Researcher: The starting design is a 91-residue minibinder against a HigA family addiction module antidote protein from Bradyrhizobium.

Target: MTERRPTSPGEVLREEFLTPCVITQEELAEAMGVSRFRVNEIVNGKRAITAETAILLSKALGTSAKLWMNLQTAVDLFDAEKKLAGAADAVRCLLPATEMPA

Starting binder: MEKYRVEVDLERLSDDKAKLRISLYDEDSNEPIFSTSAEFNVPSKDTVLVIAESDNYFFLIRIEGGRLRAVRVYDLNGRLISARDFVADLR

Here is the predicted structure of the unmutated complex.
């Protein structure tokens, strides 16, 4: 019933790139010049995508780096909003924009 | 919920080349809100992942053996807004 969590960058990497294109984590790590362990942590969501990692992924997979940063930002915002729940409701709006319903 | 519809057309240009056309529509419109095309080499049995990015969406199109297999459309917030699988009855 609750709002669905965005697809994480690790999920997109695994589900849309590695698995369907038959790319192993070892192959990706070699292409990126990083350890296989680091790739595994990214795939499993145990390591966030940094700007450096986004650039490496973009070169290896033919994407923009922005794609990976956007995915990471989306999941980070979702998780933070869930953590902040009631605390966020207490924040006073200093710049209200009133839009009347039609 | 699924307010977006994606249409994909794969046209073979030669033995080795194909052209992919992608159009994304708001469910209520007959004019695309985004369209693009790409030409690419078509290996006979390899998987090809075509990636198209815009200011608002990214598209992942998987092609295997010159046949369209999957289309995924994500918005910039990581939400899967449209997806199509093509029947692979050849398994």
């Amino acid at each position: 019933m609750t709002e669905r969590r965005p697809t994480s960058p690790g999920e997109v990497l695994r589900e849309e790139f590695l698995t369907p294109c038959v790319i192993t984590q070892e192959e990706l790590a070699e292409a990126m010049g990083v350890s296989r362990f680091r790739v595994n942590e990214i795939v499993n969501g145990k390591r966030a995508i940094t700007a450096e990692t986004a650039i490496l992924l973009s070169k290896a997979l033919g994407t923009s780096a922005k794609l990976w940063m956007n995915l990471q930002t989306a999941v980070d915002l979702f998780d933070a909003e869930k953590k902040l729940a009631g605390a966020a409701d207490a924040v006073r709006c200093l710049l209200p924009a009133t839009e009347m319903p039609a | 919920m699924e307010k977006y519809r994606v249409e994909v057309d794969l046209e073979r240009l030669s033995d080795d080349k194909a052209k992919l056309r992608i159009s994304l529509y708001d469910e209520d419109s007959n004019e695309p809100i985004f369209s693009t095309s790409a030409e690419f080499n078509v290996p006979s049995k390899d998987t090809v992942l075509v990636i198209a990015e815009s200011d608002n969406y990214f598209f992942l199109i998987r092609i295997e053996g010159g046949r369209l297999r999957a289309v995924r459309v994500y918005d910039l917030n990581g939400r899967l807004i449209s997806a199509r699988d093509f029947v692979a009855d050849l398994r």

How does it sit?

Modeller: All structures and binding changes here are computed predictions, not measurements. Binder strands 4 and 5 lay L49, I51, F58 and L60 across a hydrophobic target patch that includes F17, L67 and L71. Around it, binder E53 hydrogen-bonds to target S64, Y74 to target E16, and G78 to target T7.

Researcher: What does R79Y do to the binder?

Modeller: Predicted binding is stronger, making this mutant the incumbent, the design that substitutions build on. This loop position loses its salt bridge to target E3, keeps its packing and hydrogen bond with R4, and gains P6. A ring against proline may be worth more than an exposed charge pair.

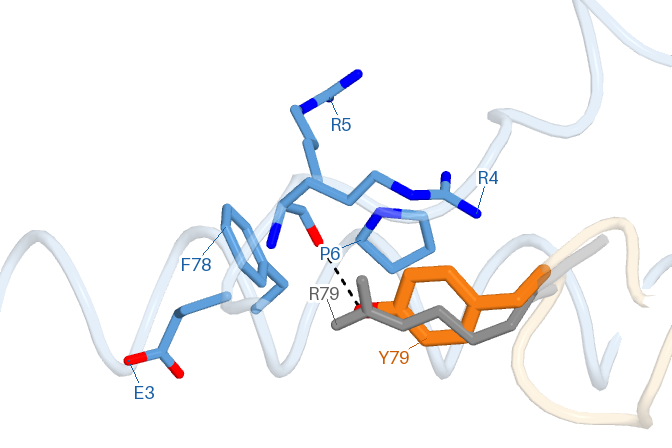
R79Y, with the old side chain gray, the new one orange, and target E3, R4, R5, P6 and F78 blue. Throughout, dashed lines are the polar contacts of just the one model drawn; the text goes by what most predictions agree on, which may be fewer bonds.

Researcher: And N77D, in the same loop?

Modeller: Predicted affinity is about level, so the incumbent stays. Either side chain only grazes target P6 and A74, apparently leaving the new charge little to act on.

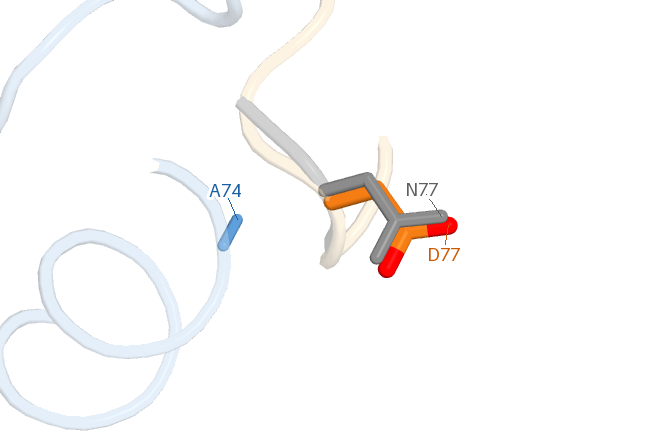
N77D beside target A74.

Researcher: What about G78L?

Modeller: Predicted binding is far weaker. Glycine's backbone hydrogen-bonds to target T7, whereas the mutant cannot be placed reliably. Leucine may crowd this close approach or disfavor the loop's backbone shape.

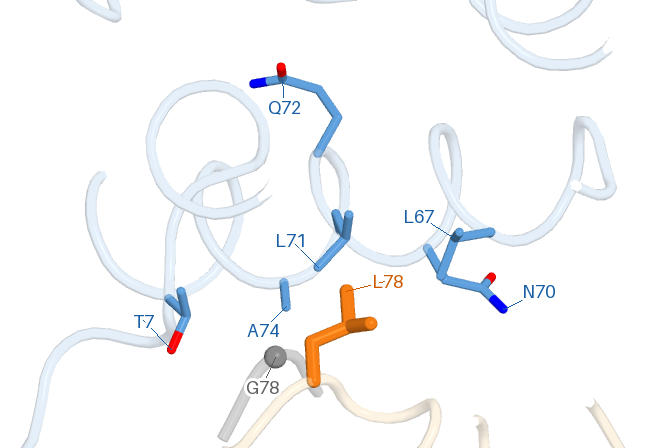
G78L with target T7, L67, N70, L71, Q72 and A74.

Researcher: How does I51V fare, on strand 4?

Modeller: It outperforms the incumbent in silico and is kept. Both side chains rest against target F17 and T63, while binder Y79 gains packing with target R5. Perhaps the smaller valine lets the sheet settle differently without giving up hydrophobic contact.

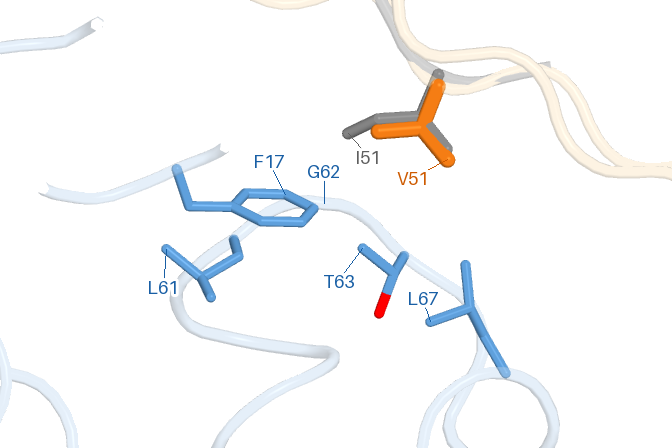
I51V among target F17, L61, G62, T63 and L67.

Researcher: F58N, on strand 5?

Modeller: Predicted affinity falls. Phenylalanine covers target L67 and L71, but the small, polar asparagine hardly reaches L67. A salt bridge gained between binder R72 and target E16 seems insufficient to repay the lost hydrophobic packing.

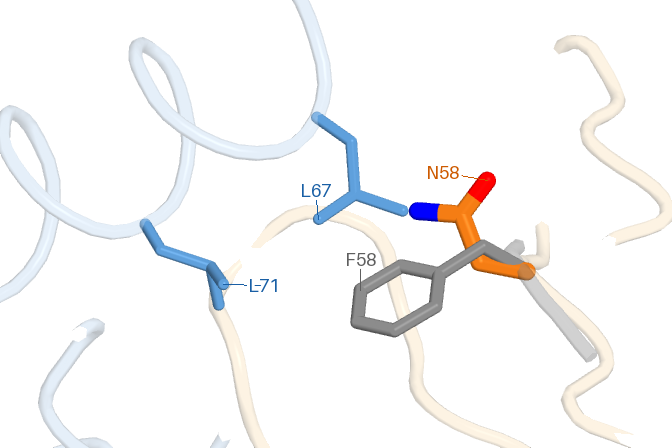
F58N facing target L67 and L71.

Researcher: What happens with K19R?

Modeller: Predicted binding is essentially unchanged, and lysine stays. Neither residue makes lasting contact with the target from this strand 2 position, and the charge is conserved.

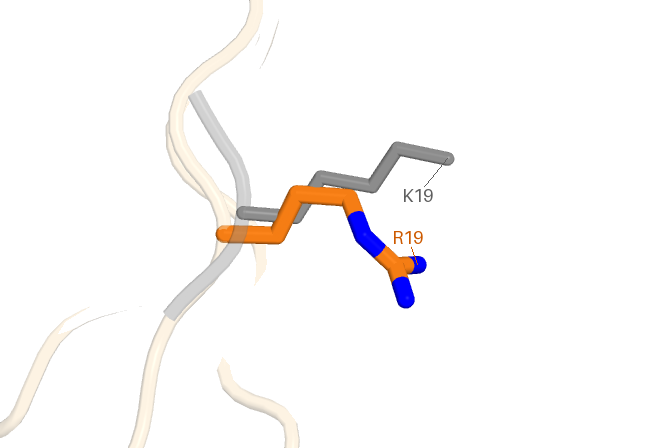
K19R, with no target residue close enough to draw.

Researcher: And F34E together with L49A?

Modeller: The pair is predicted to diminish binding greatly. On strand 4, alanine keeps leucine's contact with target F17 but loses C21. Binder E53 also loses packing with target S64 and L67, as does Y79 with target R5. Position 34, on strand 3, has no stable target contact, though a charge there might disturb the fold. This mutant cannot separate the two effects.

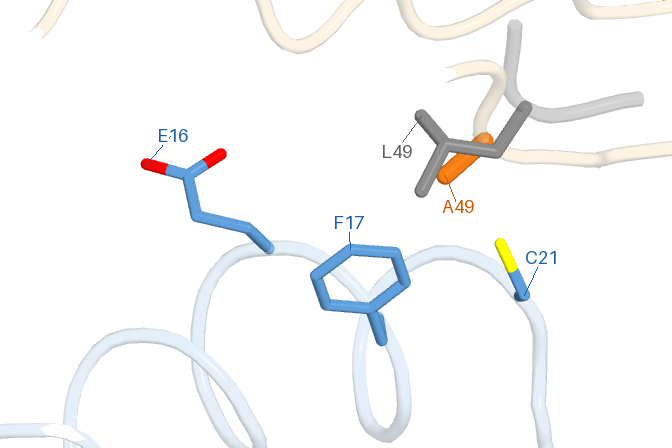
L49A near target E16, F17 and C21.

Researcher: How about L60F, on strand 5?

Modeller: It underperforms in silico. Leucine lies against target E16 and F17, and phenylalanine adds V12 and L67. The extra contacts don't explain the loss, though the ring may be too bulky for a space leucine already fits.

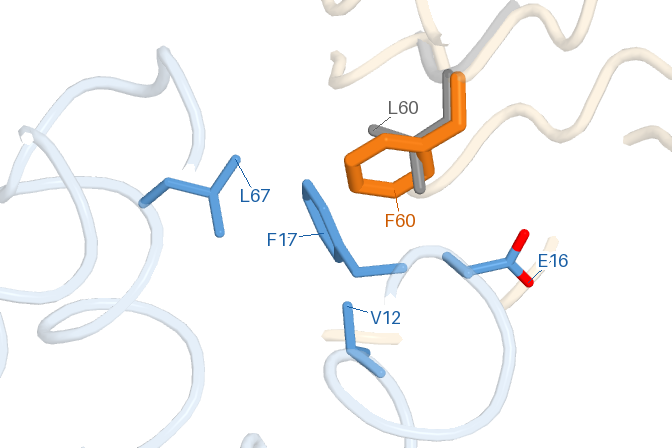
L60F with target V12, E16, F17 and L67.

Researcher: What if L60F comes with R62Q?

Modeller: Predicted binding is much weaker than the incumbent's. The ring makes the same added contacts, and glutamine, further along strand 5, retains arginine's packing against target P20. Binder T47 loses target C21, and Y79 loses target R5. R62Q appears to add to the penalty in this setting.

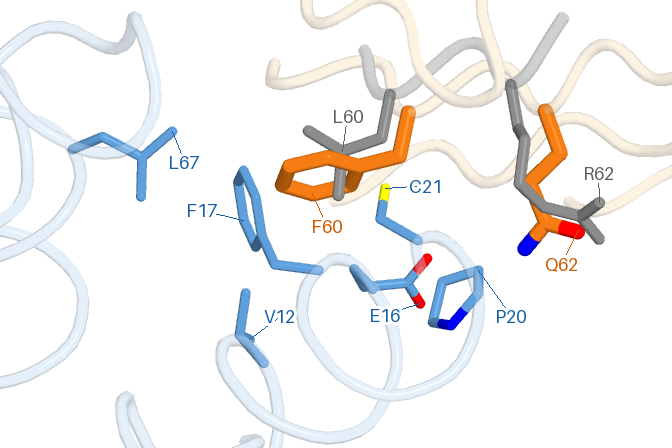
L60F and R62Q with target V12, E16, F17, P20, C21 and L67.

Researcher: And R62A by itself?

Modeller: Predicted affinity falls steeply. Alanine no longer reaches target P20, and binder Y79 slips off target R5. Position 62 probably needs enough length to lie against the proline ring.

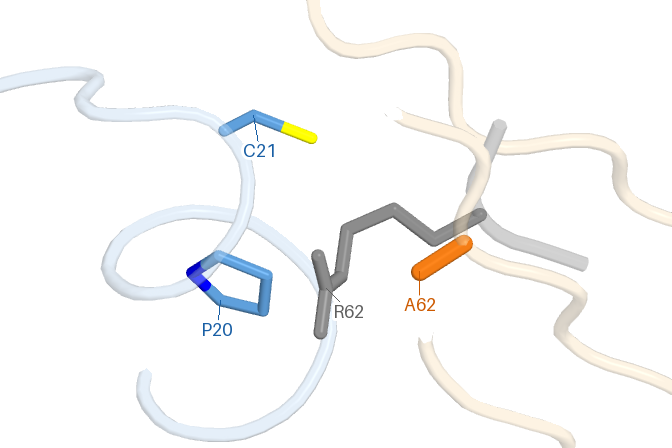
R62A beside target P20 and C21.

Researcher: What does E53D do, on strand 4?

Modeller: It underperforms by a wide margin in silico. Glutamate hydrogen-bonds to the backbone and side chain of target S64 and nestles against S64 and L67. Aspartate keeps only the side-chain bond. With the charge unchanged, reach is the likely issue.

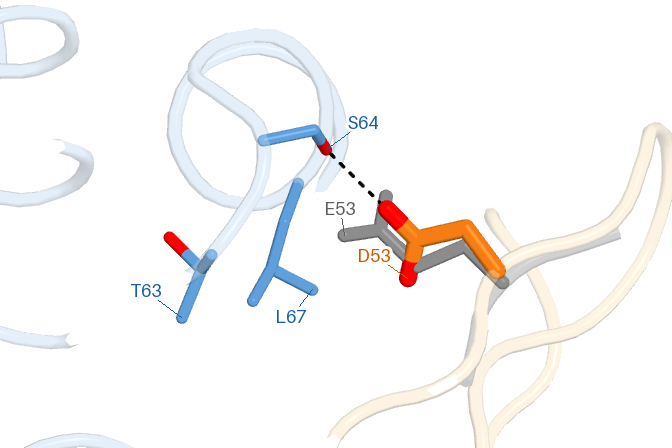
E53D with target T63, S64 and L67.

Researcher: F58I combined with Y74W?

Modeller: Predicted binding is far weaker, with no dependable pose. In the incumbent, F58 covers target L67 and L71, while Y74 on strand 6 sits against target T7, V12 and E16, hydrogen-bonding to E16. Isoleucine offers less reach, and tryptophan is bulkier and lacks the hydroxyl. Either or both could be responsible.

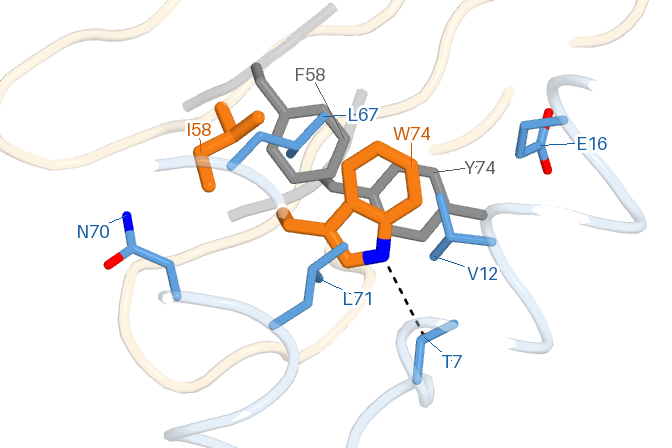
Y74W and F58I with target T7, V12, E16, L67, N70 and L71.

Researcher: What about L76V?

Modeller: It is predicted to boost binding, and joins R79Y and I51V in the incumbent. This loop residue goes from brushing target N70 to brushing N70 and L71, and binder N77 now packs against target A74. The benefit may come from how the loop settles.

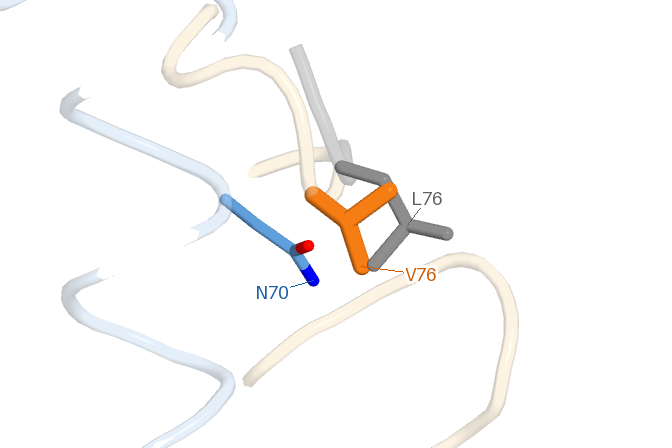
L76V near target N70.

Researcher: And K19R on this incumbent?

Modeller: Predicted affinity again holds about steady, so it is not adopted. Both side chains still lack a persistent partner on the target.

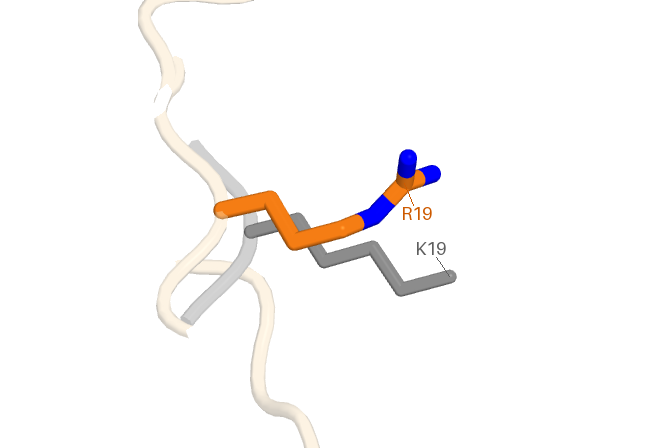
K19R, without any target residue in drawing range.

Researcher: How do Y74F and N77L fare together?

Modeller: Predicted affinity falls sharply, and the mutant's placement is uncertain. Phenylalanine lacks the hydroxyl that bonds to target E16, while leucine replaces the asparagine lying against target A74. Losing that bond is a plausible cause, but neither substitution is isolated.

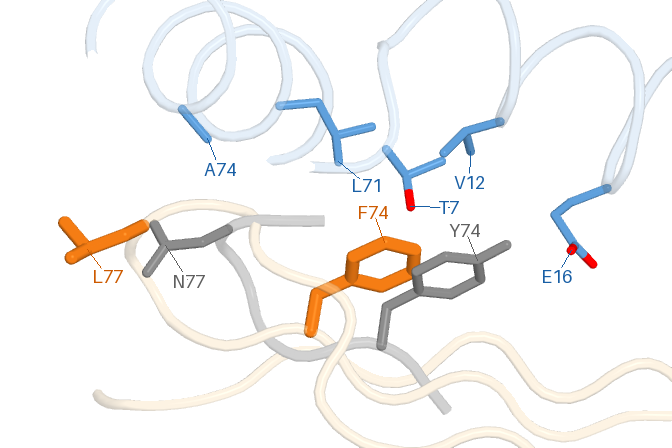
Y74F and N77L with target T7, V12, E16, L71 and A74.

Researcher: V48F with R62Q?

Modeller: Predicted affinity rises, and both are carried forward. Position 48 on strand 4, previously without a stable contact, now skims target C21, and glutamine keeps target P20. Binder K45 gains a hydrogen bond to the backbone of target C21 as binder T47 loses its packing there. Neither substitution earns the credit alone, and given its showing alongside L60F, glutamine's effect may depend on its neighbors.

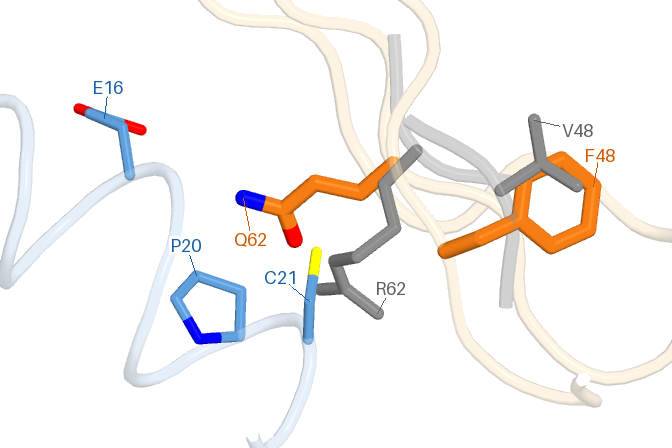
R62Q and V48F with target E16, P20 and C21.

Researcher: What does L49A do alone?

Modeller: Predicted binding is weaker. Leucine's packing against target F17 gives way to a glancing contact with C21, and binder N77 loses target A74. This suggests L49A contributes to the earlier loss with F34E, although the background differs.

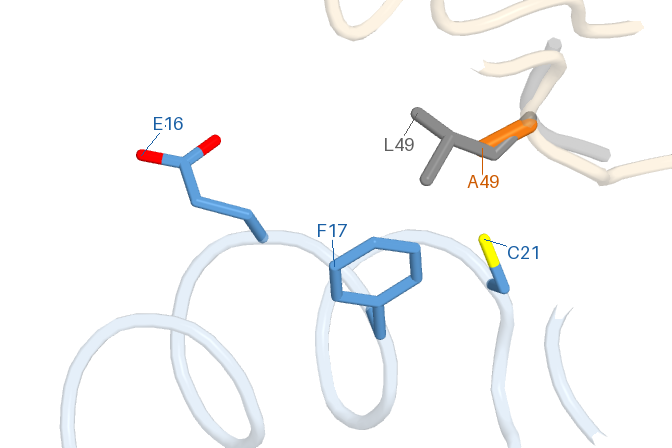
L49A beside target E16, F17 and C21.

Researcher: And K45Q with R72E?

Modeller: The mutant underperforms heavily in silico and has no trustworthy pose. In the incumbent, loop residue K45 bonds to the backbone of target C21, and R72 on strand 6 lies against target E16. Glutamate there could repel E16, but its share of the loss is unknown.

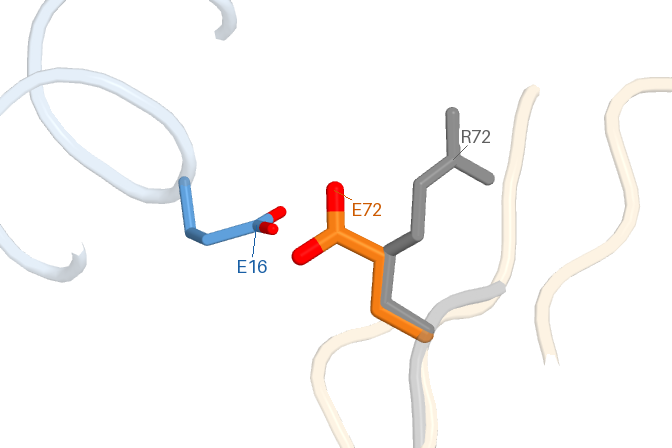
R72E near target E16, with the mutant laid onto the earlier design's pose.

Researcher: Which design comes out best overall?

Modeller: The one carrying V48F, I51V, R62Q, L76V and R79Y. Its predicted binding is far stronger than the starting design's, and its interface is confidently modelled.

Final binder: MEKYRVEVDLERLSDDKAKLRISLYDEDSNEPIFSTSAEFNVPSKDTFLVVAESDNYFFLIQIEGGRLRAVRVYDVNGYLISARDFVADLR

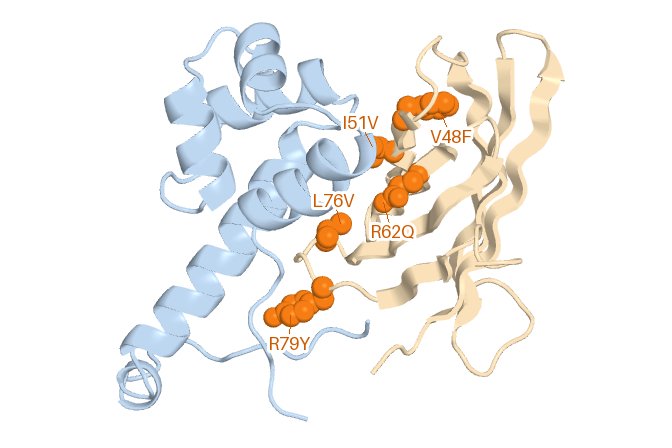
The final complex, with the target pale blue, the binder pale orange, and side chains that differ from the start as orange spheres.

Researcher: So what does this target want from a binder?

Modeller: The predictions favor a hydrophobic sheet face with closely fitted side chains: binder L49, V51 and L60 over target F17, and F58 over target L67 and L71. Bigger is not automatically better, since valine beats isoleucine at 51 and leucine beats phenylalanine at 60.

Around that patch, they favor glutamate's reach at 53 for target S64, glycine at 78 for target T7, and tyrosine at 79 along target R4 to P6. Position 62 seems to need a side chain long enough to meet target P20. The final binder also hydrogen-bonds through Y74 to target E16, and through K45 and R69 to the backbones of target C21 and P20, though no mutant isolates those contributions.

The predictions argue against alanine at binder 49 or 62, a small polar residue at 58, shortening 53, or adding bulk at 78. More tentatively, because the evidence comes from paired substitutions, they discourage replacing Y74 or placing a negative charge beside target E16.